# Substitutions in a nanobody against a gamma-butyrobetaine hydroxylase-like domain

The target is a bacterial protein containing a gamma-butyrobetaine hydroxylase-like N-terminal domain. Its site consists mostly of beta strands, with adjoining loops and a tryptophan from a helix. The binder is a nanobody of 112 residues. All structures and outcomes here come from computational prediction rather than measurement, and real binding may differ.

Target sequence: MSFWDRIKPTERPLSATEAETSADGLHLRLLWEDGLKTDTSAQHLRQQCPCAGCVDEWTNKRTLDASQVPASLRITQVQPVGNYALSFVFSDGHSTGIYPWKLLRELTQPRG

Starting nanobody: EVQLVESGGGLVQAGGSLRLSCVASGITVSEANVAWYRQPPGNERDWVATIGPHIIMRADSVKGRFTVSRDNAKNTLYLQMNSLEPEDTATYYCWDEGNNIWGQGTLVTVSS

Structure prediction before any mutation:
């Protein structure tokens, strides 16, 4: 375990400084303020949408059947939500999810 | 009164470059979300990119060939377009999200 691992800050979510949808709209790519580059699919983002229509606010169980989200689902627009989140317009018309930076960081994978 | 005036469009050969300008008045571009859209002939307006105070967001249909930037002293948004292809032919519009104000557009024609 390196010295840096022992002194890393906790509890301060990083934000992205650049967001890009792939040419076919199937992927979201983010450049984070620490230099990390991440990628996730539109399908994964949609399956993990945190809005009240996709997560039961009473039980905290996901109401969206993940198998019903096609792999061909596209992101058509990326929108800022204050300084704390992004939202997306998907090709199925869904646009109600607000994805805070911490959630986006957890859902996306490094891409080099 | 908010106004956006685009300029810099024209006829260019495939592989060429153009820089579009969007001069704003009535808003401060460094504090706003201001976007470029394009409308190919006979088609709907497509989102190209948005520059906000803290994040740049873009559709990768342009695959890094287009760079959005701003000059705060001139209150101007730019779209630098490189390696132009015939499918980039469109009227390009500037849009101020906060006031829902569009410019009149500037036509870009890319010939093969």
């Amino acid at each position: 375990m390196s010295f840096w691992d022992r002194i890393k800050p906790t509890e301060r979510p990083l934000s992205a400084t650049e967001a890009e949808t792939s040419a076919d709209g199937l992927h979201l790519r983010l450049l984070w303020e620490d230099g990390l580059k991440t990628d996730t699919s539109a399908q994964h983002l949609r399956q993990q949408c945190p809005c009240a229509g996709c997560v039961d606010e009473w039980t905290n169980k996901r109401t969206l059947d993940a198998s019903q989200v096609p792999a061909s689902l596209r992101i058509t627009q990326v929108q800022p939500v204050g300084n704390y989140a992004l939202s997306f317009v998907f090709s199925d018309g869904h646009s109600t999810g607000i994805y805070p930076w911490k959630l986006l960081r957890e859902l996306t994978q490094p891409r080099g | 009164e908010v106004q956006l005036v685009e300029s810099g469009g024209g006829l260019v050969q495939a592989g060429g470059s153009l820089r579009l300008s969007c001069v704003a008045s009535g808003i401060t571009v460094s504090e706003a979300n201001v976007a470029w859209y394009r409308q190919p002939p006979g088609n709907e307006r497509d989102w190209v990119a948005t520059i906000g105070p803290h994040i740049i967001m873009r559709a990768d249909s342009v695959k890094g060939r287009f760079t959005v930037s701003r000059d705060n002293a001139k209150n101007t948004l730019y779209l630098q377009m490189n390696s132009l292809e015939p499918e980039d032919t469109a009227t390009y519009y500037c849009w101020d999200e906060g006031n829902n104000i569009w410019g009149q557009g500037t036509l870009v024609t890319v010939s093969s």

Numbering is sequential along each chain and follows no antibody scheme. At the start, the nanobody's CDR2 runs alongside target residues T17 to T21, joined by backbone hydrogen bonds, while its framework residues Y37 and W47 meet a second strand around target Q77. Each round alters the working design, meaning the best one so far, and is judged against it.

## Round 1: I to V at position 55, R to E at position 58

In CDR2, I55 rests against target A16, T17, E18 and W101, while binder R58 forms salt bridges with target E18 and E20. What this variant does to predicted binding is reduce it sharply.

No reliable bound arrangement emerges. Glutamate is probably repelled by the target's glutamates, and valine offers less nonpolar surface, but the two effects cannot be separated. The starting design stays.

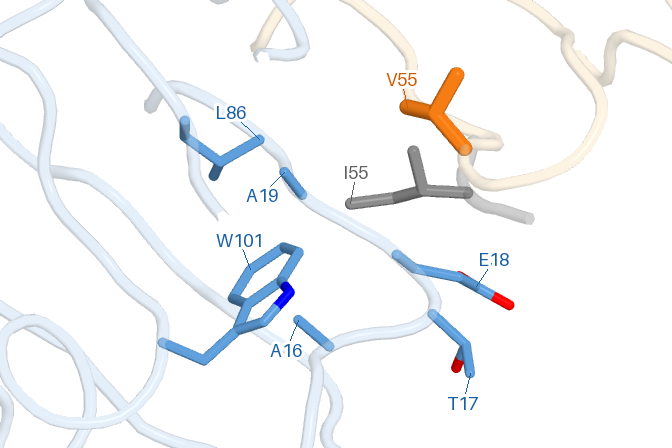
I to V at position 55, overlaid on the earlier pose, with the old side chain gray, the new one orange, and target residues including A16, T17, E18 and W101 blue. These views use one predicted model apiece and draw its polar contacts as dashes; the description keeps to bonds found in a majority of the models.

## Round 2: G to A at position 52, H to K at position 54

Also in CDR2, G52 has no steady target contact, and H54 touches and hydrogen bonds to target N83. Checked in silico, the pair looks like an upgrade, and both substitutions enter the working design.

A52 now lies against target P80, while the lysine only brushes target A16, T17 and N83. A methyl group meeting the nonpolar proline ring is a plausible source of the gain, although neither substitution is tested alone.

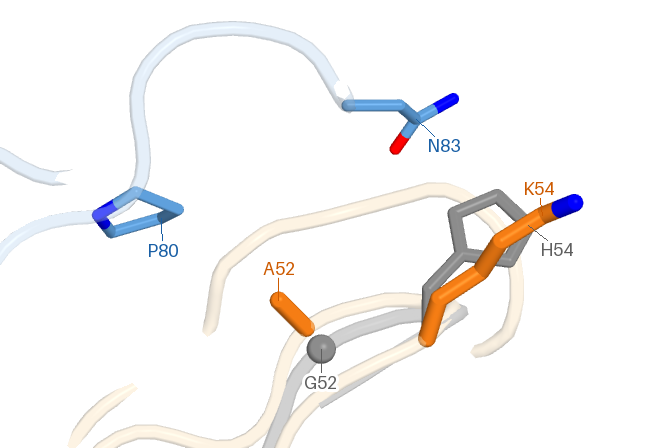
G to A at position 52 and H to K at position 54, with target P80 and N83.

## Round 3: A to P at position 52, K to R at position 54

Binder A52 sits on target P80, and binder K54 grazes the site near target N83. The predicted outcome is a large loss of binding.

The complex is too uncertain to read contacts from. Proline restricts the backbone and might distort CDR2, though arginine could also contribute. Neither is kept.

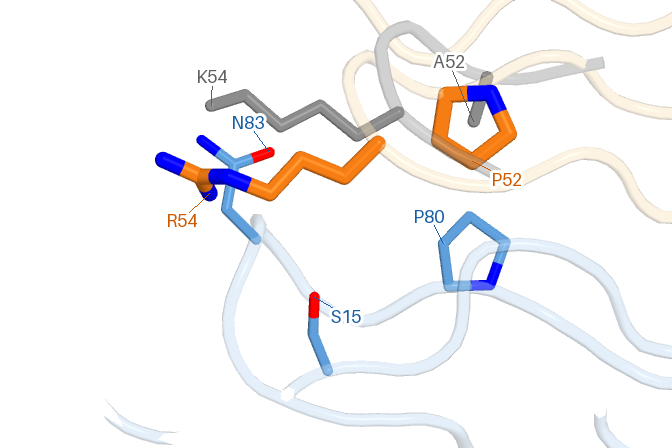
A to P at position 52 and K to R at position 54, with target S15, P80 and N83.

## Round 4: R to N at position 58

Binder R58 pairs its charge with target E18 and E20, and its backbone with target A19 and T21. Calculations indicate that this substitution strongly disfavors complex formation.

The nanobody finds no convincing placement. Asparagine is short and neutral, so losing the salt bridges is the likely cause. Arginine remains.

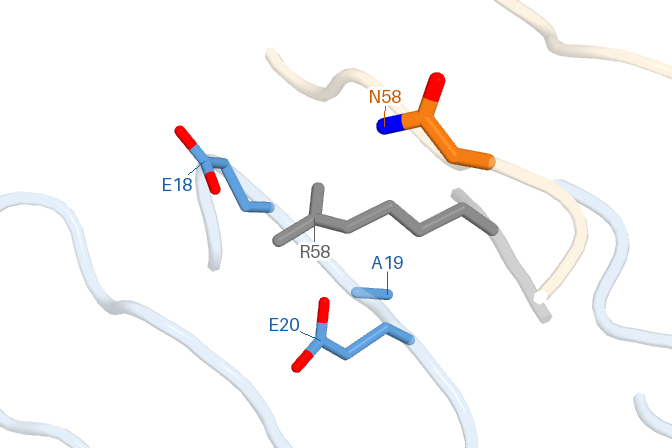
R to N at position 58, with target E18, A19 and E20.

## Round 5: A to S at position 52, R to Y at position 58

The binder's alanine contacts target P80, and its arginine engages target E18 and E20. On the prediction, I'd call this pair a heavy loser for binding.

There is no dependable complex to inspect. Serine would bring a polar group to a nonpolar contact, and tyrosine lacks a positive charge, so either could be responsible. Both are dropped.

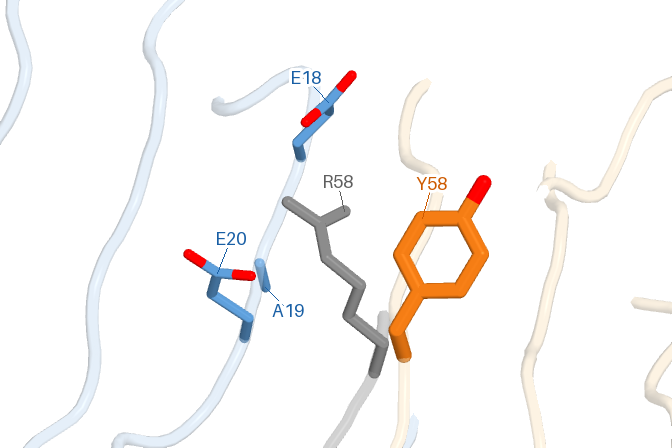
R to Y at position 58 in the paired variant, with target E18, A19 and E20.

## Round 6: R to Y at position 58

Here only binder R58, the partner of target E18 and E20, changes. With tyrosine in place, the nanobody is expected to grip far more loosely than the working design does.

Its placement is again unresolved. Tyrosine alone is enough for a large loss, so round 5 says little about serine. An aromatic ring apparently cannot stand in for the charge, and R58 stays.

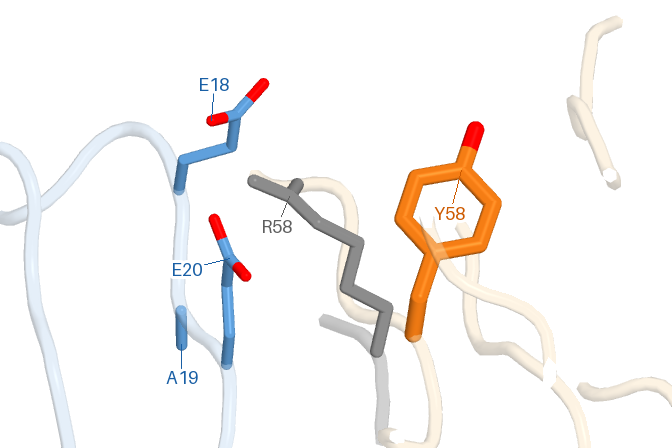
R to Y at position 58 alone, with target E18, A19 and E20.

## Round 7: I to L at position 55, E to L at position 97

In the working design, I55 contacts target A16, T17 and E18, while E97 in CDR3 skims target Q79 and P80. What the variant does to predicted binding is essentially nothing.

Binder L55 keeps those neighbors and reaches target W101, binder L97 settles against target P80, and binder Y37 adds packing with target Q77. Leucine's similarity to isoleucine may explain the tolerance at position 55. The added contacts bring no evident benefit, and the working design is unchanged.

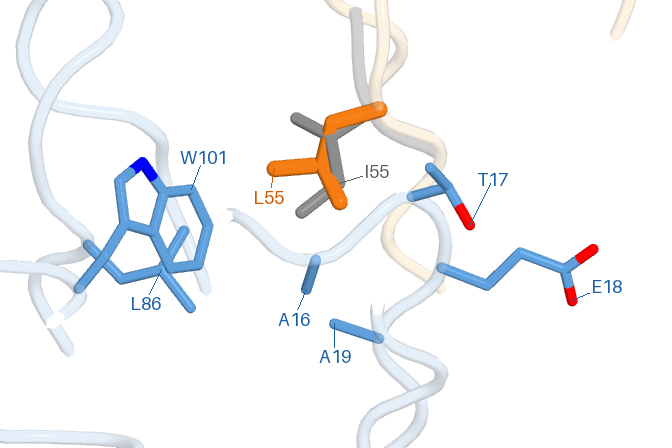
I to L at position 55, with target residues including A16, T17, E18 and W101.

## Round 8: M to T at position 57, A to D at position 59

In CDR2, M57 lies across target A19, V78, Q79 and P80, and binder A59 only just reaches target T21. Computationally, this looks like an upgrade, and both substitutions are carried forward.

Threonine retains contact with target A19, V78 and P80 and hydrogen bonds to the V78 backbone. Aspartate hydrogen bonds to target T21. Nearby, binder N33 trades packing against target P80 for a hydrogen bond to its backbone, while binder T50 and K54 settle against target P80 and N83, respectively. Short polar side chains may improve the fit by adding directional bonds, but the credit belongs to the pair.

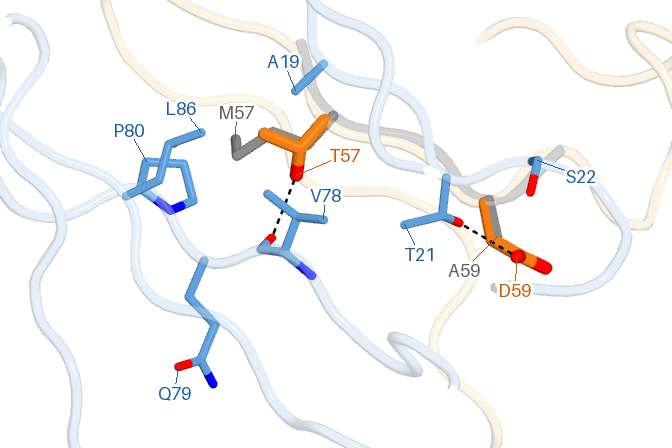
M to T at position 57 and A to D at position 59, with target residues including A19, T21, V78 and P80.

## Round 9: N to F at position 33, I to V at position 56

N33 in CDR1 hydrogen bonds to the backbone of target P80, and binder I56 pairs backbone to backbone with target T17 and A19. The computed outcome is a steep loss of binding.

No trustworthy pose results. Valine can still make backbone bonds, whereas phenylalanine adds bulk and cannot replace asparagine's hydrogen bond, making it the likelier, though unproven, cause. Neither is adopted.

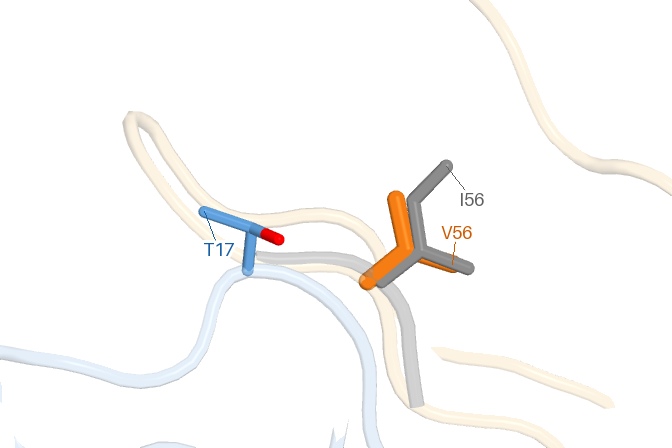
I to V at position 56, with target T17.

## Round 10: R to H at position 58, D to N at position 59

Binder R58 forms salt bridges with target E18 and E20, and binder D59 hydrogen bonds to target T21. The calculations indicate that the pair strongly disfavors the complex, so the working design stands.

Histidine keeps the backbone pairing, touches both glutamates and hydrogen bonds to target E18, but the salt bridges disappear. Asparagine bonds to target T21 and the backbone of target S22, and binder D60 gains a salt bridge with target R29. Histidine is mostly neutral, and these additions probably fail to repay the lost charge pairing, though position 59 may share the blame.

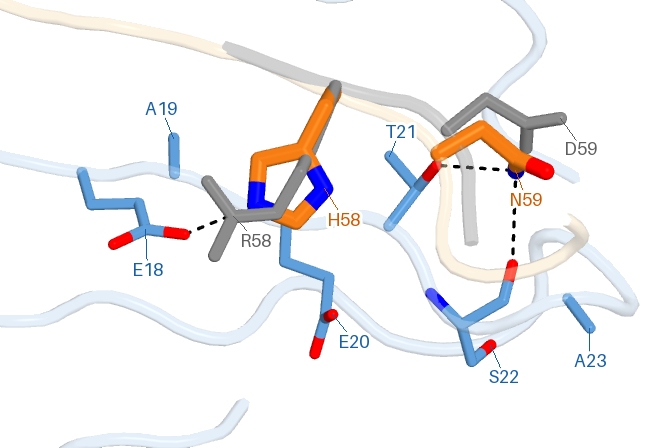
R to H at position 58 and D to N at position 59, with target E18 through A23.

## Round 11: A to S at position 32

A32 in CDR1 makes no lasting contact with the target. I'd call this substitution neutral for predicted binding.

Serine makes none either, which fits a small change outside the contact surface. Alanine is retained.

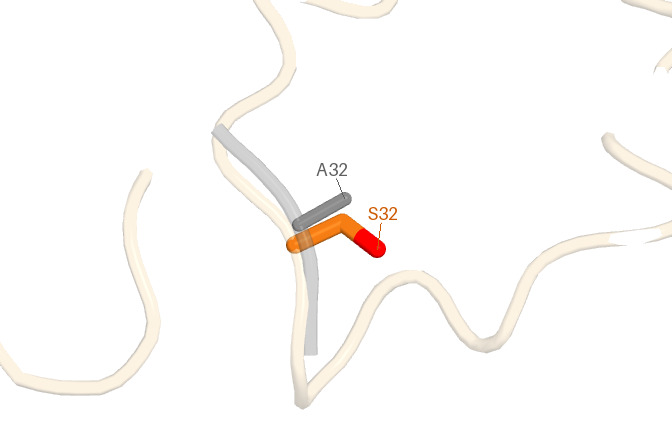
A to S at position 32, with no target residue close enough to draw.

## Round 12: T to I at position 50, A to S at position 52

Both CDR2 residues, T50 and A52, press against target P80. Once they are replaced, the modelled grip is much looser.

The prediction settles on no clear complex. Isoleucine might crowd the proline, or serine's hydroxyl might suit its ring poorly. Both are set aside.

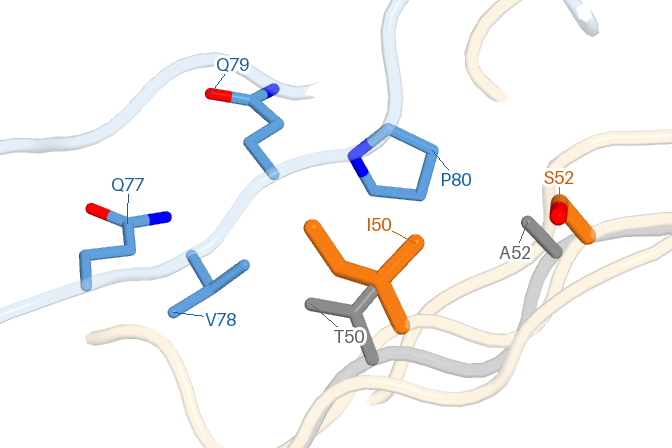
T to I at position 50 and A to S at position 52, with target Q77 through P80.

## Round 13: I to F at position 55

Binder I55 now nestles among target A16, T17, E18, P80 and W101. What phenylalanine does to predicted binding is greatly reduce it.

New contacts cannot be assigned with confidence. Given the tolerance of leucine in round 7, this hollow probably accepts a medium aliphatic side chain but lacks room for a rigid ring. Isoleucine stays.

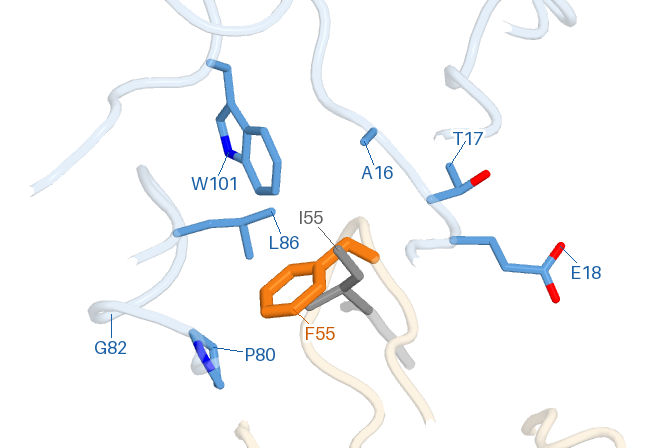
I to F at position 55, with target residues including A16, T17, E18, P80 and W101.

## Round 14: A to F at position 52, E to R at position 97

Binder A52 rests on target P80, which binder E97 only grazes. In silico, the pair looks like a severe downgrade.

The bound position is uncertain. Phenylalanine may not fit where a methyl group does, although the charge reversal in CDR3 could matter too. Neither goes forward.

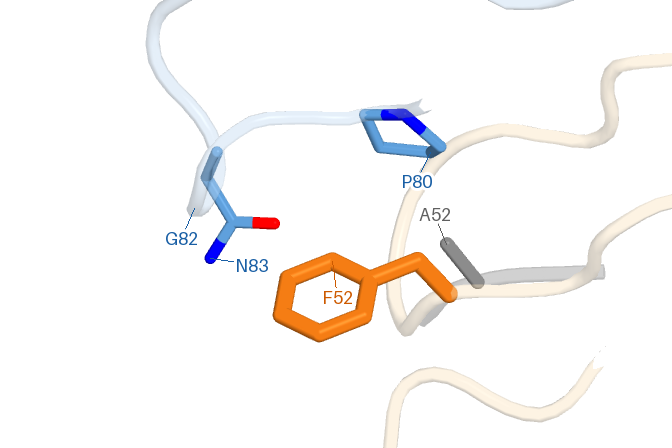
A to F at position 52, with target P80, G82 and N83.

## Round 15: N to F at position 33, T to P at position 57

Binder N33 and T57 hydrogen bond to the target backbone at P80 and V78, respectively. The predicted outcome is a major loss of binding.

No credible docking appears. Neither replacement side chain can form a hydrogen bond, and proline may also disturb the paired CDR2 strand. The working design is kept.

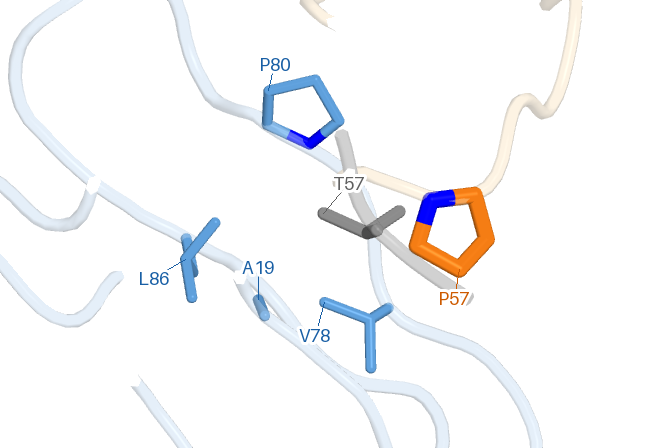
T to P at position 57, with target A19, V78, P80 and L86.

## Round 16: P to T at position 53, E to L at position 97

P53 in CDR2 lightly touches target N83, as binder E97 does target P80. By calculation, the pair weighs heavily against complex formation and is discarded.

No well-defined interface remains to explain why. Leucine at position 97 is tolerated in round 7, albeit in another background, so suspicion falls on losing a proline that may shape the CDR2 turn.

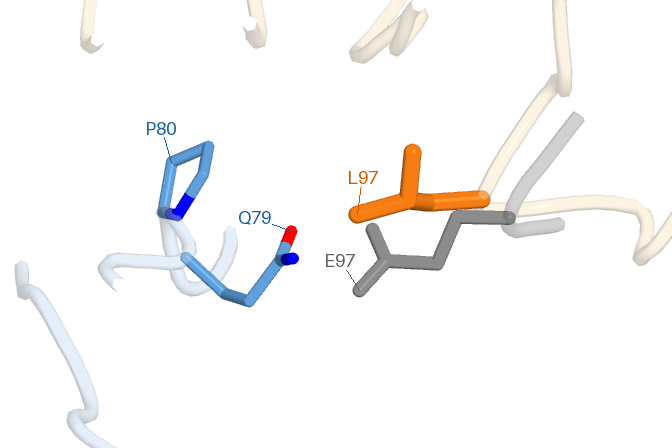
E to L at position 97, with target Q79 and P80.

## Round 17: I to W at position 56, E to L at position 97

Binder I56 makes backbone bonds with target T17 and A19, while binder E97 skims target P80. I'd call this variant a loser for predicted binding, by a wide margin.

It cannot be placed reliably. Bulky tryptophan might upset the strand pairing, though its effect is not isolated. Neither substitution is kept.

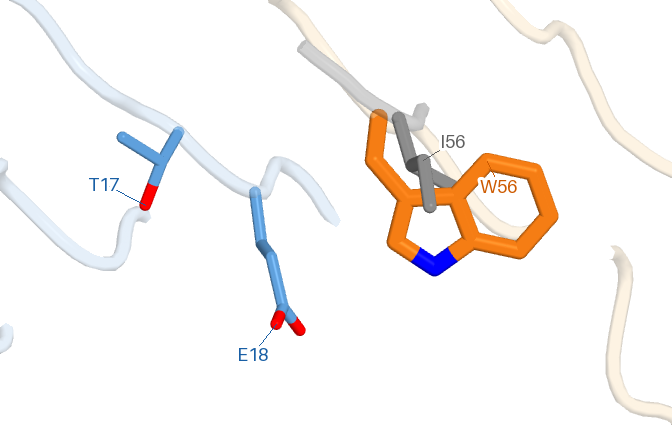
I to W at position 56, overlaid on the earlier pose, with target T17 and E18.

## Round 18: W to H at position 95

W95 in CDR3 has no persistent target contact. Once histidine replaces it, the nanobody is expected to grip more tightly, and the substitution joins the working design.

Histidine has no steady contact either, but binder E97 gains a hydrogen bond to target Q77. The smaller ring may let CDR3 shift, an indirect effect that the contacts cannot establish.

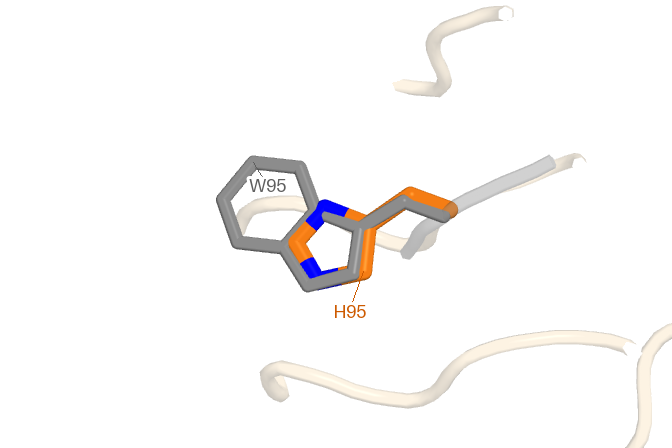
W to H at position 95, with no target residue close enough to draw.

## The resulting design

The best design combines A52, K54, T57, D59 and H95 from rounds 2, 8 and 18. It is predicted to bind far better than the starting nanobody, with a confidently modelled interface.

Final sequence: EVQLVESGGGLVQAGGSLRLSCVASGITVSEANVAWYRQPPGNERDWVATIAPKIITRDDSVKGRFTVSRDNAKNTLYLQMNSLEPEDTATYYCHDEGNNIWGQGTLVTVSS

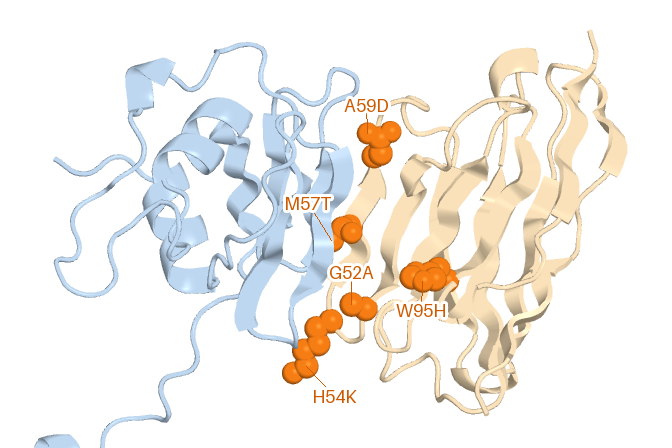
The whole final complex, with the target pale blue, the binder pale orange, and side chains that differ from the start as orange spheres.

## What this target wants from a binder

The predictions favor a binder strand whose backbone, at positions 56, 58 and 60, pairs with target T17, A19 and T21. The clearest side-chain preference is arginine at position 58, facing target E18 and E20. Position 55 suits isoleucine, or probably leucine, near target W101. Short polar residues are favored together at positions 57 and 59, with threonine bonding to the backbone of target V78 and aspartate to target T21.

Around target P80, the favored binder residues are compact: N33, T50 and A52. Binder Y37, W47 and E97 engage target Q77, and histidine is preferred to tryptophan at position 95.

The predictions argue most directly against removing the positive charge at position 58 or putting phenylalanine at 55. On weaker evidence from paired substitutions, they also discourage bulky residues at 33, 50, 52 and 56, new prolines at 52 and 57, and loss of the proline at 53.